Minibinder variants against a carrier domain-containing protein

The target was a carrier domain-containing protein from the Rhizobium/Agrobacterium group, or possibly one domain of it.

Target sequence: MEIGLIKDALTQGINDNFGILIADDNAGIPFRQISELNFDSLRALEFVEMVEILFDFRIDLYSDDVQTNFRDLNTLALLCKRKLDDAAVFTRA

Starting binder sequence: SERRRRTLARGIDFIADQNLPELFPSILEQYRRREANALPAYRLLREIAEEKIESAKTEEVRRRLERLYRLAEEAIREERRRLA

Co-folded model of the target and the binder:
């Protein structure tokens, strides 16, 4: 799946779950800096759950380095792309 | 839900393993602010803590989980008073 489609899915998922639309030009703004998102530790776990549902993969809080990769929409999309690319390799094997 | 429980349990493991004990009171406060009745969330946290105390791999991790258990018990008592 291309990164642009991943970002679109994440944008839609955030809007569906939390009522917040992150415009594309704000994709580099850390979630913690978006006051309407109230991005605290519990919200971060809710994001993990959202991502797992959206893309049908499991997040490992250690190996996926959630503290680093759940910074903003761009970093999260890159993590999701890596997870989807890894899943595609496993499925073909 | 069972998915919500599993996600929360993974978060609790991470917090205890990474020695981030300040996040336990923070999670309880976040539930208090979000829920009109936080008792179900607090009871879930207590139950998860109890399960993980039994399987804790080190004494340090066990102590951190025991703190969560006690914080959840205090939160339950306070919430019952507030809702009474």
């Amino acid at each position: 799946m291309e990164i642009g489609l991943i970002k679109d899915a994440l944008t839609q998922g955030i809007n569906d779950n939390f009522g917040i639309l992150i415009a594309d030009d704000n994709a580099g703004i850390p979630f913690r800096q978006i006051s309407e998102l109230n991005f605290d530790s519990l919200r971060a776990l809710e994001f993990v759950e959202m991502v797992e549902i959206l893309f049908d993969f499991r997040i490992d809080l250690y190996s996926d380095d959630v503290q680093t990769n759940f910074r903003d929409l761009n970093t999260l999309a890159l993590l999701c792309k890596r997870k989807l690319d890894d899943a595609a390799v496993f499925t073909r094997a | 839900s069972e998915r919500r429980r599993r996600t929360l349990a993974r978060g609790i493991d991470f917090i205890a393993d990474q020695n981030l004990p300040e996040l336990f009171p923070s999670i309880l406060e976040q539930y208090r602010r979000r829920e009109a009745n936080a008792l179900p969330a607090y009871r879930l946290l207590r139950e998860i803590a109890e399960e993980k105390i039994e399987s804790a791999k080190t004494e340090e991790v066990r102590r951190r989980l025991e703190r969560l258990y006690r914080l959840a018990e205090e939160a339950i008592r306070e919430e019952r008073r507030r809702l009474a």

All structures and binding effects described here were predicted by computation, and none was measured.

1. R3H+R4T ranked worse than the starting design, which remained the current lead. In binder helix 1, Arg3 had rested against target Glu49 and Ile53, while Arg4 grazed target Glu46 and Glu49. The mutant could not be placed reliably. Removing two positive charges beside these glutamates may have been the cause.

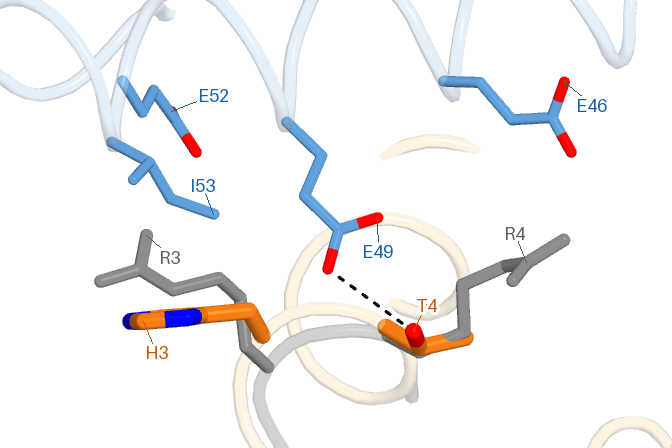
R3H+R4T, with old side chains in gray, new ones in orange, and target Glu46, Glu49, Glu52 and Ile53 in blue. Throughout, dashed lines are the polar contacts of just the one model drawn; only those that persist from model to model count as bonds in the text.

2. L8I+R34Y was predicted to weaken binding greatly. Binder Leu8 had only brushed target Leu45, whereas Arg34, in helix 2, had formed salt bridges with target Asp40 and Glu46 and lain against Leu42. Losing those bridges seemed the likelier cause, but the mutant's pose was uncertain and the replacements were not separated.

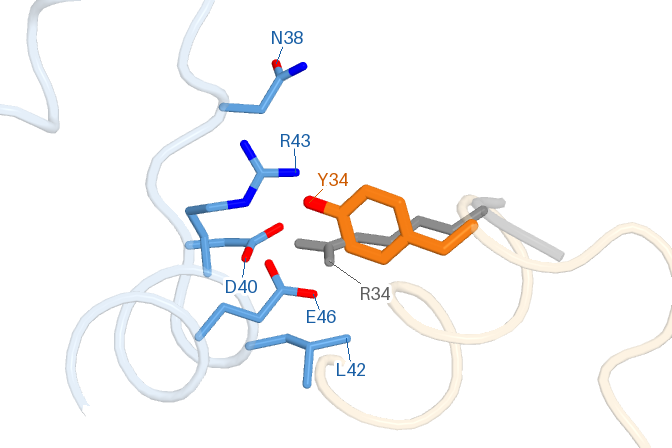
R34Y laid onto the lead's pose, near target Asp40, Leu42, Arg43 and Glu46.

3. With R3Y+R10A, computed binding went down, and no dependable pose emerged. Binder Arg10, in helix 1, had made a salt bridge with target Glu52 and a hydrogen bond to the Ile59 backbone. An alanine side chain can supply neither, although the replacement at position 3 may also have contributed.

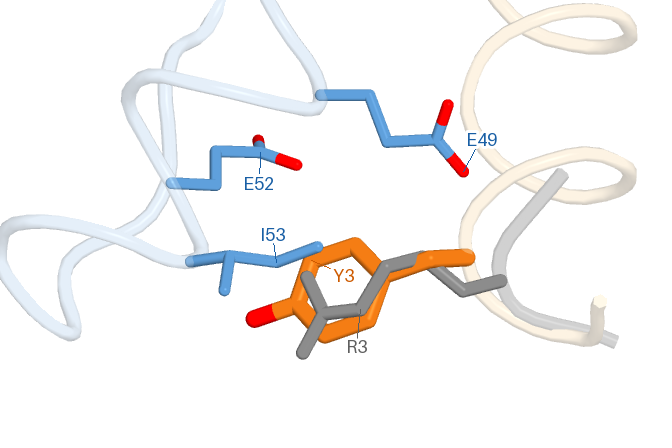
R3Y beside target Glu49, Glu52 and Ile53.

4. The modelled interface deteriorated with T7M+G11M. In binder helix 1, Thr7 had sat against target Leu45, and Gly11 had lightly touched target Leu45 and Leu61. Two long methionines may have crowded this closely fitting face, though the mutant's placement was too uncertain to confirm it.

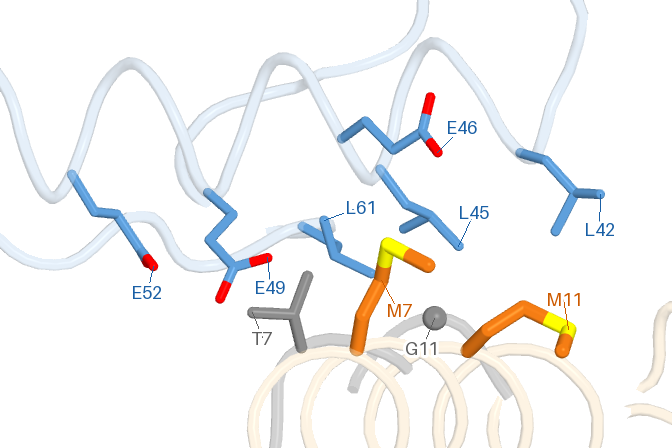
T7M+G11M among target residues including Leu45, Glu49 and Leu61.

5. R3H alone left computed binding about the same and was not kept. Binder His3 preserved the contacts with target Glu49 and Ile53 and added a hydrogen bond to Glu52, which perhaps made up for the loss of arginine's charge.

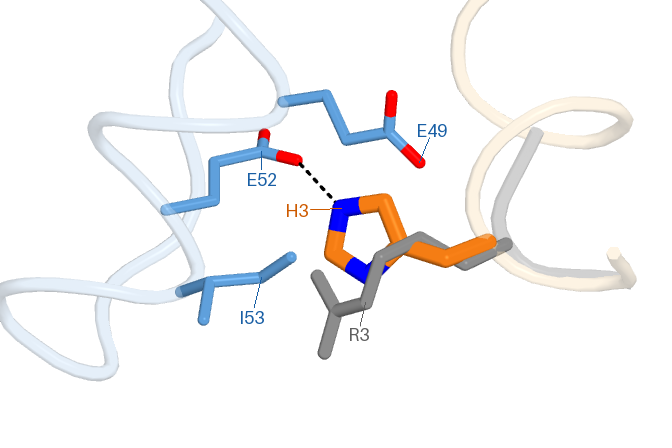
R3H with target Glu49, Glu52 and Ile53.

6. R4T alone also ranked level with the current lead and was set aside. Binder Arg4 had been only marginally engaged with target Glu46 and Glu49, and Thr4 made no lasting contact. Binder Gln30 lost its hydrogen bonds to target Ser41 and the Leu42 backbone at no evident cost. The two replacements of mutant 1 were thus tolerated singly but not together.

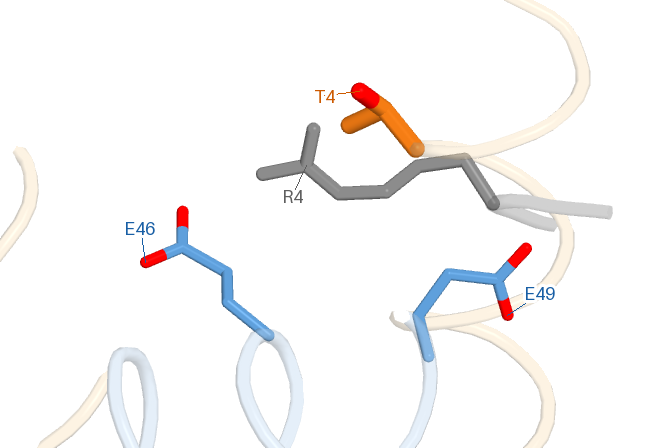
R4T near target Glu46 and Glu49.

7. D13Q was predicted to strengthen binding greatly, and this mutant became the current lead. Binder Asp13, in helix 1, had just grazed target Tyr62, and Gln13 had no steady partner, so local contacts did not explain the gain. Elsewhere, binder Ile27 settled against target Ser41 and Leu42, while binder Gln30 lost its hydrogen bonds to them. Removing a negative charge may have helped against a largely acidic site.

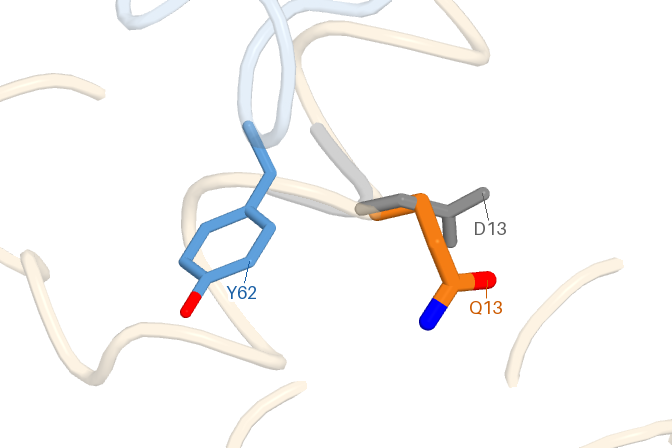
D13Q beside target Tyr62.

8. R10L made the modelled interaction weaker. Binder Leu10 only skimmed target Ile59 and Leu61, giving up arginine's salt bridge to Glu52, hydrogen bond to the Ile59 backbone and contact with Arg58. Binder Arg6 picked up target Glu52 and Arg58, and binder Thr7 hydrogen-bonded to target Glu49, but these gains apparently fell short.

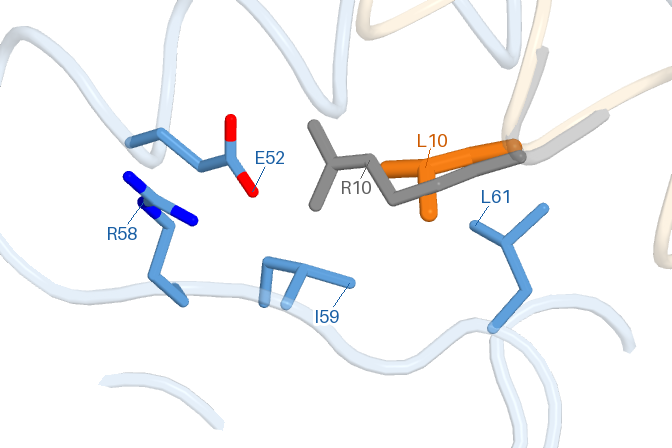
R10L with target Glu52, Arg58, Ile59 and Leu61.

9. R4T, now on the Gln13 background, ranked worse. In the current lead, binder Arg4 held target Glu49 through a salt bridge and a backbone hydrogen bond, whereas Thr4 hardly reached it. The contrast with mutant 6 suggested that the replacement became costly once the arginine was properly engaged.

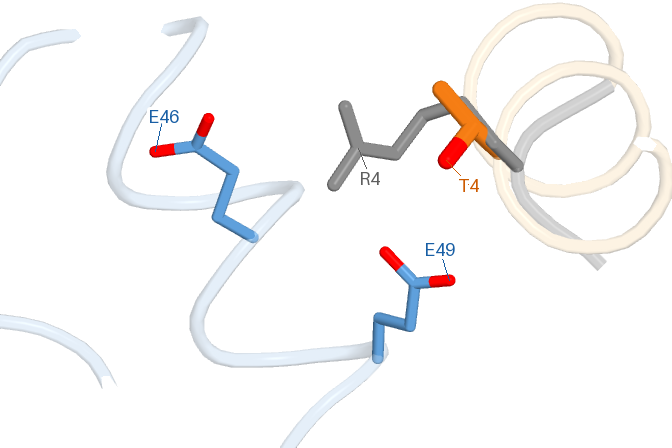
R4T alongside target Glu46 and Glu49.

10. Computed binding fell sharply with L23F+R34Q, which gave no trustworthy pose. In binder helix 2, Leu23 had brushed target Ser41, and Arg34 had contacted target Leu42 and paired with Glu46. Neutral glutamine cannot form that salt bridge, but a poor fit of the larger phenylalanine could not be excluded.

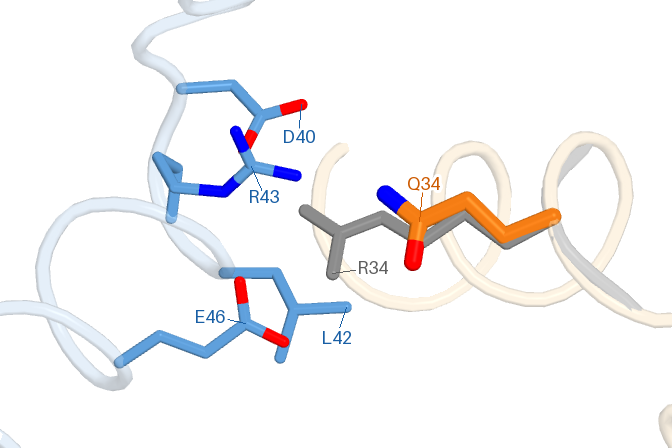
R34Q laid onto the lead's pose, with target Asp40, Leu42, Arg43 and Glu46.

11. R3H, repeated on the current lead, made no appreciable difference to predicted binding and was not retained. Binder His3 again lay against target Glu49 and Ile53 and hydrogen-bonded to Glu52. Other shifts appeared to cancel out: binder Thr7, Asp17 and Gln30 gained contacts with target Val48, Tyr62 and Ser41, respectively, while binder Phe14 and Ile27 lost theirs with target Gln67 and Ser41.

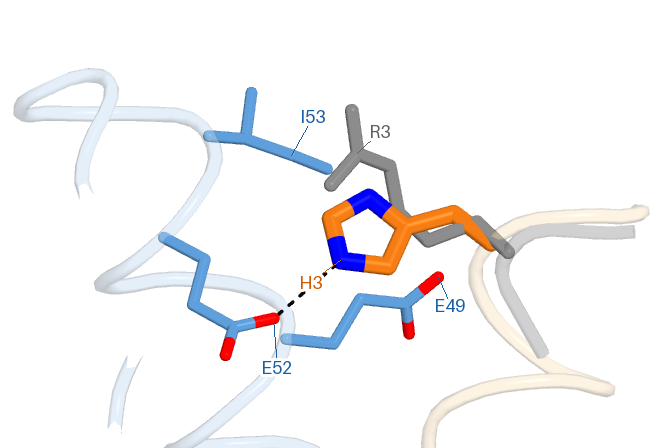
R3H next to target Glu49, Glu52 and Ile53.

12. With R34M, the modelled interface deteriorated severely, and the binder had no reliable placement. This single replacement showed how much the prediction depended on binder Arg34. Methionine could in principle still cover target Leu42, so the missing charge pairing with Glu46 was the more plausible cause. That pairing seemed to outweigh any repulsion from nearby target Arg43.

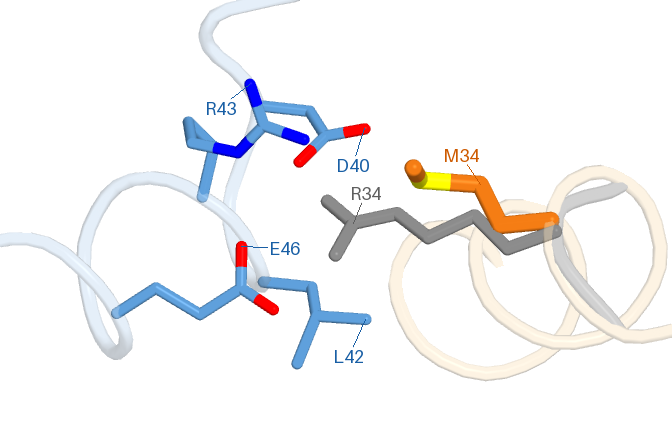
R34M superimposed on the lead's pose, among target Asp40, Leu42, Arg43 and Glu46.

13. S26Y ranked far worse. Binder Ser26, in helix 2, had made only glancing contact with target Asp40 and Ser41, so there was little to lose directly. The mutant's pose was unresolved, but a tyrosine ring may have been too large for the space.

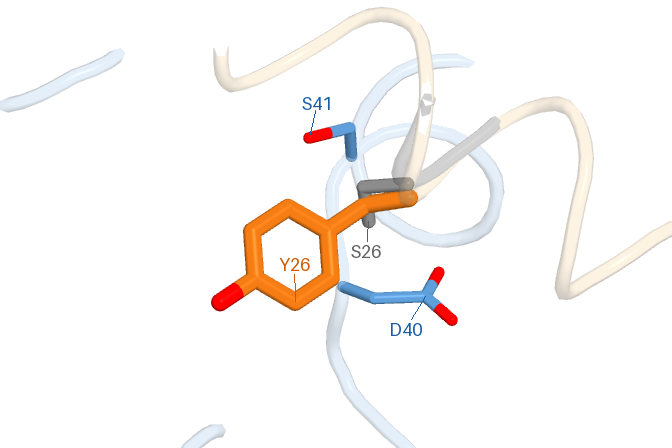
S26Y laid onto the lead's pose, beside target Asp40 and Ser41.

14. R3Y alone was predicted to weaken binding. Like histidine, binder Tyr3 touched target Glu49 and Ile53 and hydrogen-bonded to Glu52, so its own contacts did not account for the difference. Neighbouring binder Arg4 lost its backbone hydrogen bond with target Glu49, possibly because the larger ring shifted the helix.

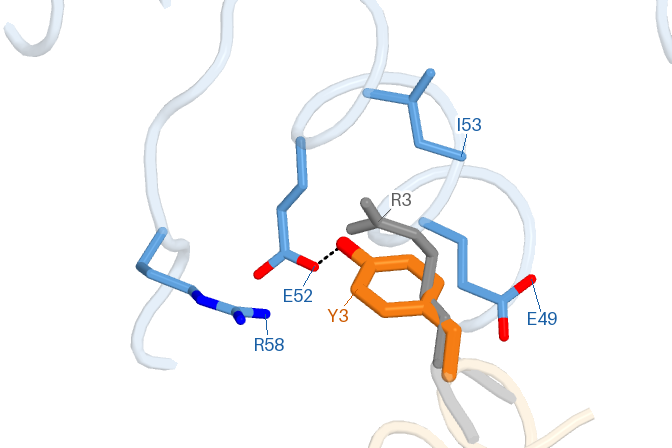
R3Y with target Glu49, Glu52, Ile53 and Arg58.

15. The modelled interaction became much weaker with Q30E. Binder Gln30, in helix 2, had hydrogen-bonded to target Asp40 and nestled against both Asp40 and Leu42. Glutamate has nearly the same shape but lacks the amide donor and would face Asp40 with a like charge, a likely reason that no convincing pose was found.

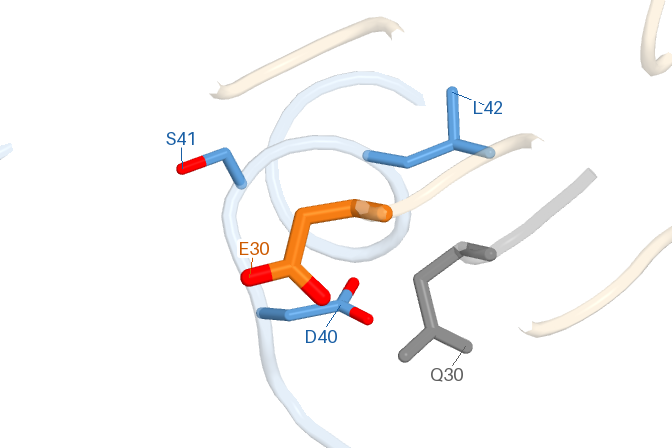
Q30E near target Asp40, Ser41 and Leu42.

16. R10D raised computed binding and joined D13Q in the current lead. Binder Arg10 had bridged to target Glu52 but also sat close to the positive Arg58. Asp10 instead formed a salt bridge with target Arg58 and touched Leu61. Binder Arg3 and Arg6 took over the pairing with target Glu52, while binder Arg4 traded its backbone hydrogen bond for packing against target Glu49. Turning repulsion into attraction may explain why aspartate helped where leucine had not.

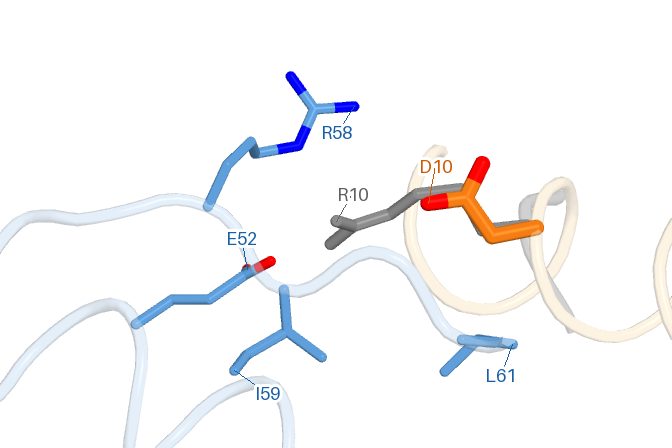
R10D among target Glu52, Arg58, Ile59 and Leu61.

17. The modelled interface improved with G11A+L23H, and both replacements were carried forward. Two faint contacts became firm ones: binder Ala11 set its methyl group against target Leu45, and binder His23 both leaned on target Ser41 and hydrogen-bonded to it. Alanine also favors a helix more than glycine does, but neither replacement could be credited alone. Binder Asp10 loosened its contact with target Leu61.

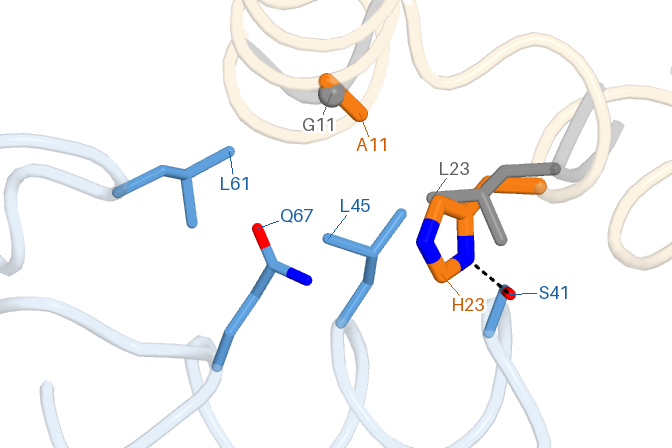
G11A+L23H with target Ser41, Leu45, Leu61 and Gln67.

18. The reversion D10R ranked far worse and left the pose uncertain. In the current lead, binder Asp10 only grazed target Leu61 and showed no steady salt bridge, so its direct contacts did not explain so large a drop. Restoring a positive charge near target Arg58 and binder Arg6 may have been responsible.

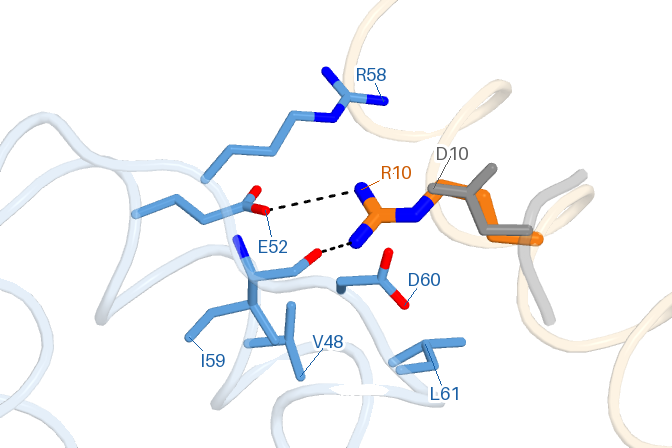
D10R near target residues including Glu52, Arg58, Asp60 and Leu61.

19. D10S+Y31I sent computed binding steeply down, with no credible pose. The binder lost both the negative charge at position 10 and the helix 2 aromatic ring that had rested on target Leu42. Either loss could have mattered, and their shares remained unknown.

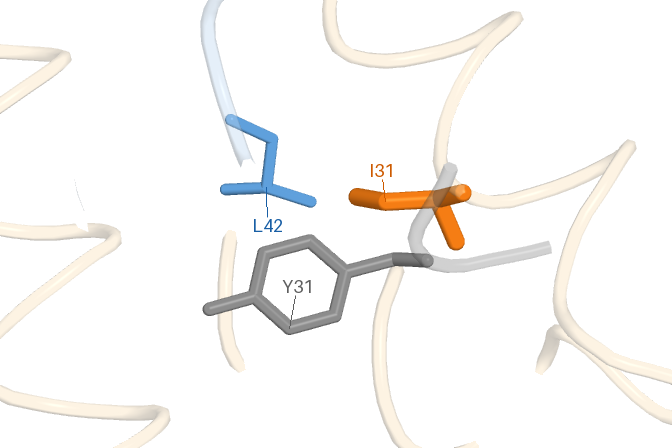
Y31I beside target Leu42.

The best design overall was mutant 17, which carried R10D+G11A+D13Q+L23H. It ranked far better than the start, and its interface was predicted with confidence.

Final binder sequence: SERRRRTLADAIQFIADQNLPEHFPSILEQYRRREANALPAYRLLREIAEEKIESAKTEEVRRRLERLYRLAEEAIREERRRLA

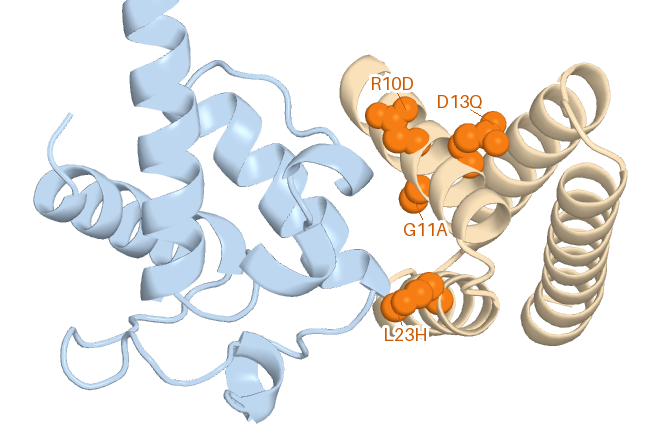
The final complex, with the target in pale blue, the binder in pale orange and the side chains of R10D+G11A+D13Q+L23H as orange spheres.

On binder helix 1, the predictions favored positive side chains, Arg3, Arg4 and Arg6, facing target Glu46, Glu49 and Glu52, with histidine tolerated at position 3 in earlier leads. Compact Thr7 and Ala11 suited target Leu45, and aromatic Phe14 covered target Leu61, Tyr62 and Gln67, with binder Gln18 also meeting Tyr62. Aspartate was preferred at binder position 10, near target Arg58, and neutral glutamine over aspartate at 13.

On helix 2, the favored design surrounded target Leu42 with binder Ile27, Gln30, Tyr31 and Arg34. Polar contacts bordered this patch: binder His23 to target Ser41, the Gln30 amide to target Asp40, and the Arg34 charge to target Glu46.

The predictions disfavored an uncharged residue at binder position 34, glutamate at 30, tyrosine at 3 or 26, leucine or arginine at 10, paired methionines at 7 and 11, and the loss of Arg4 once it was engaged.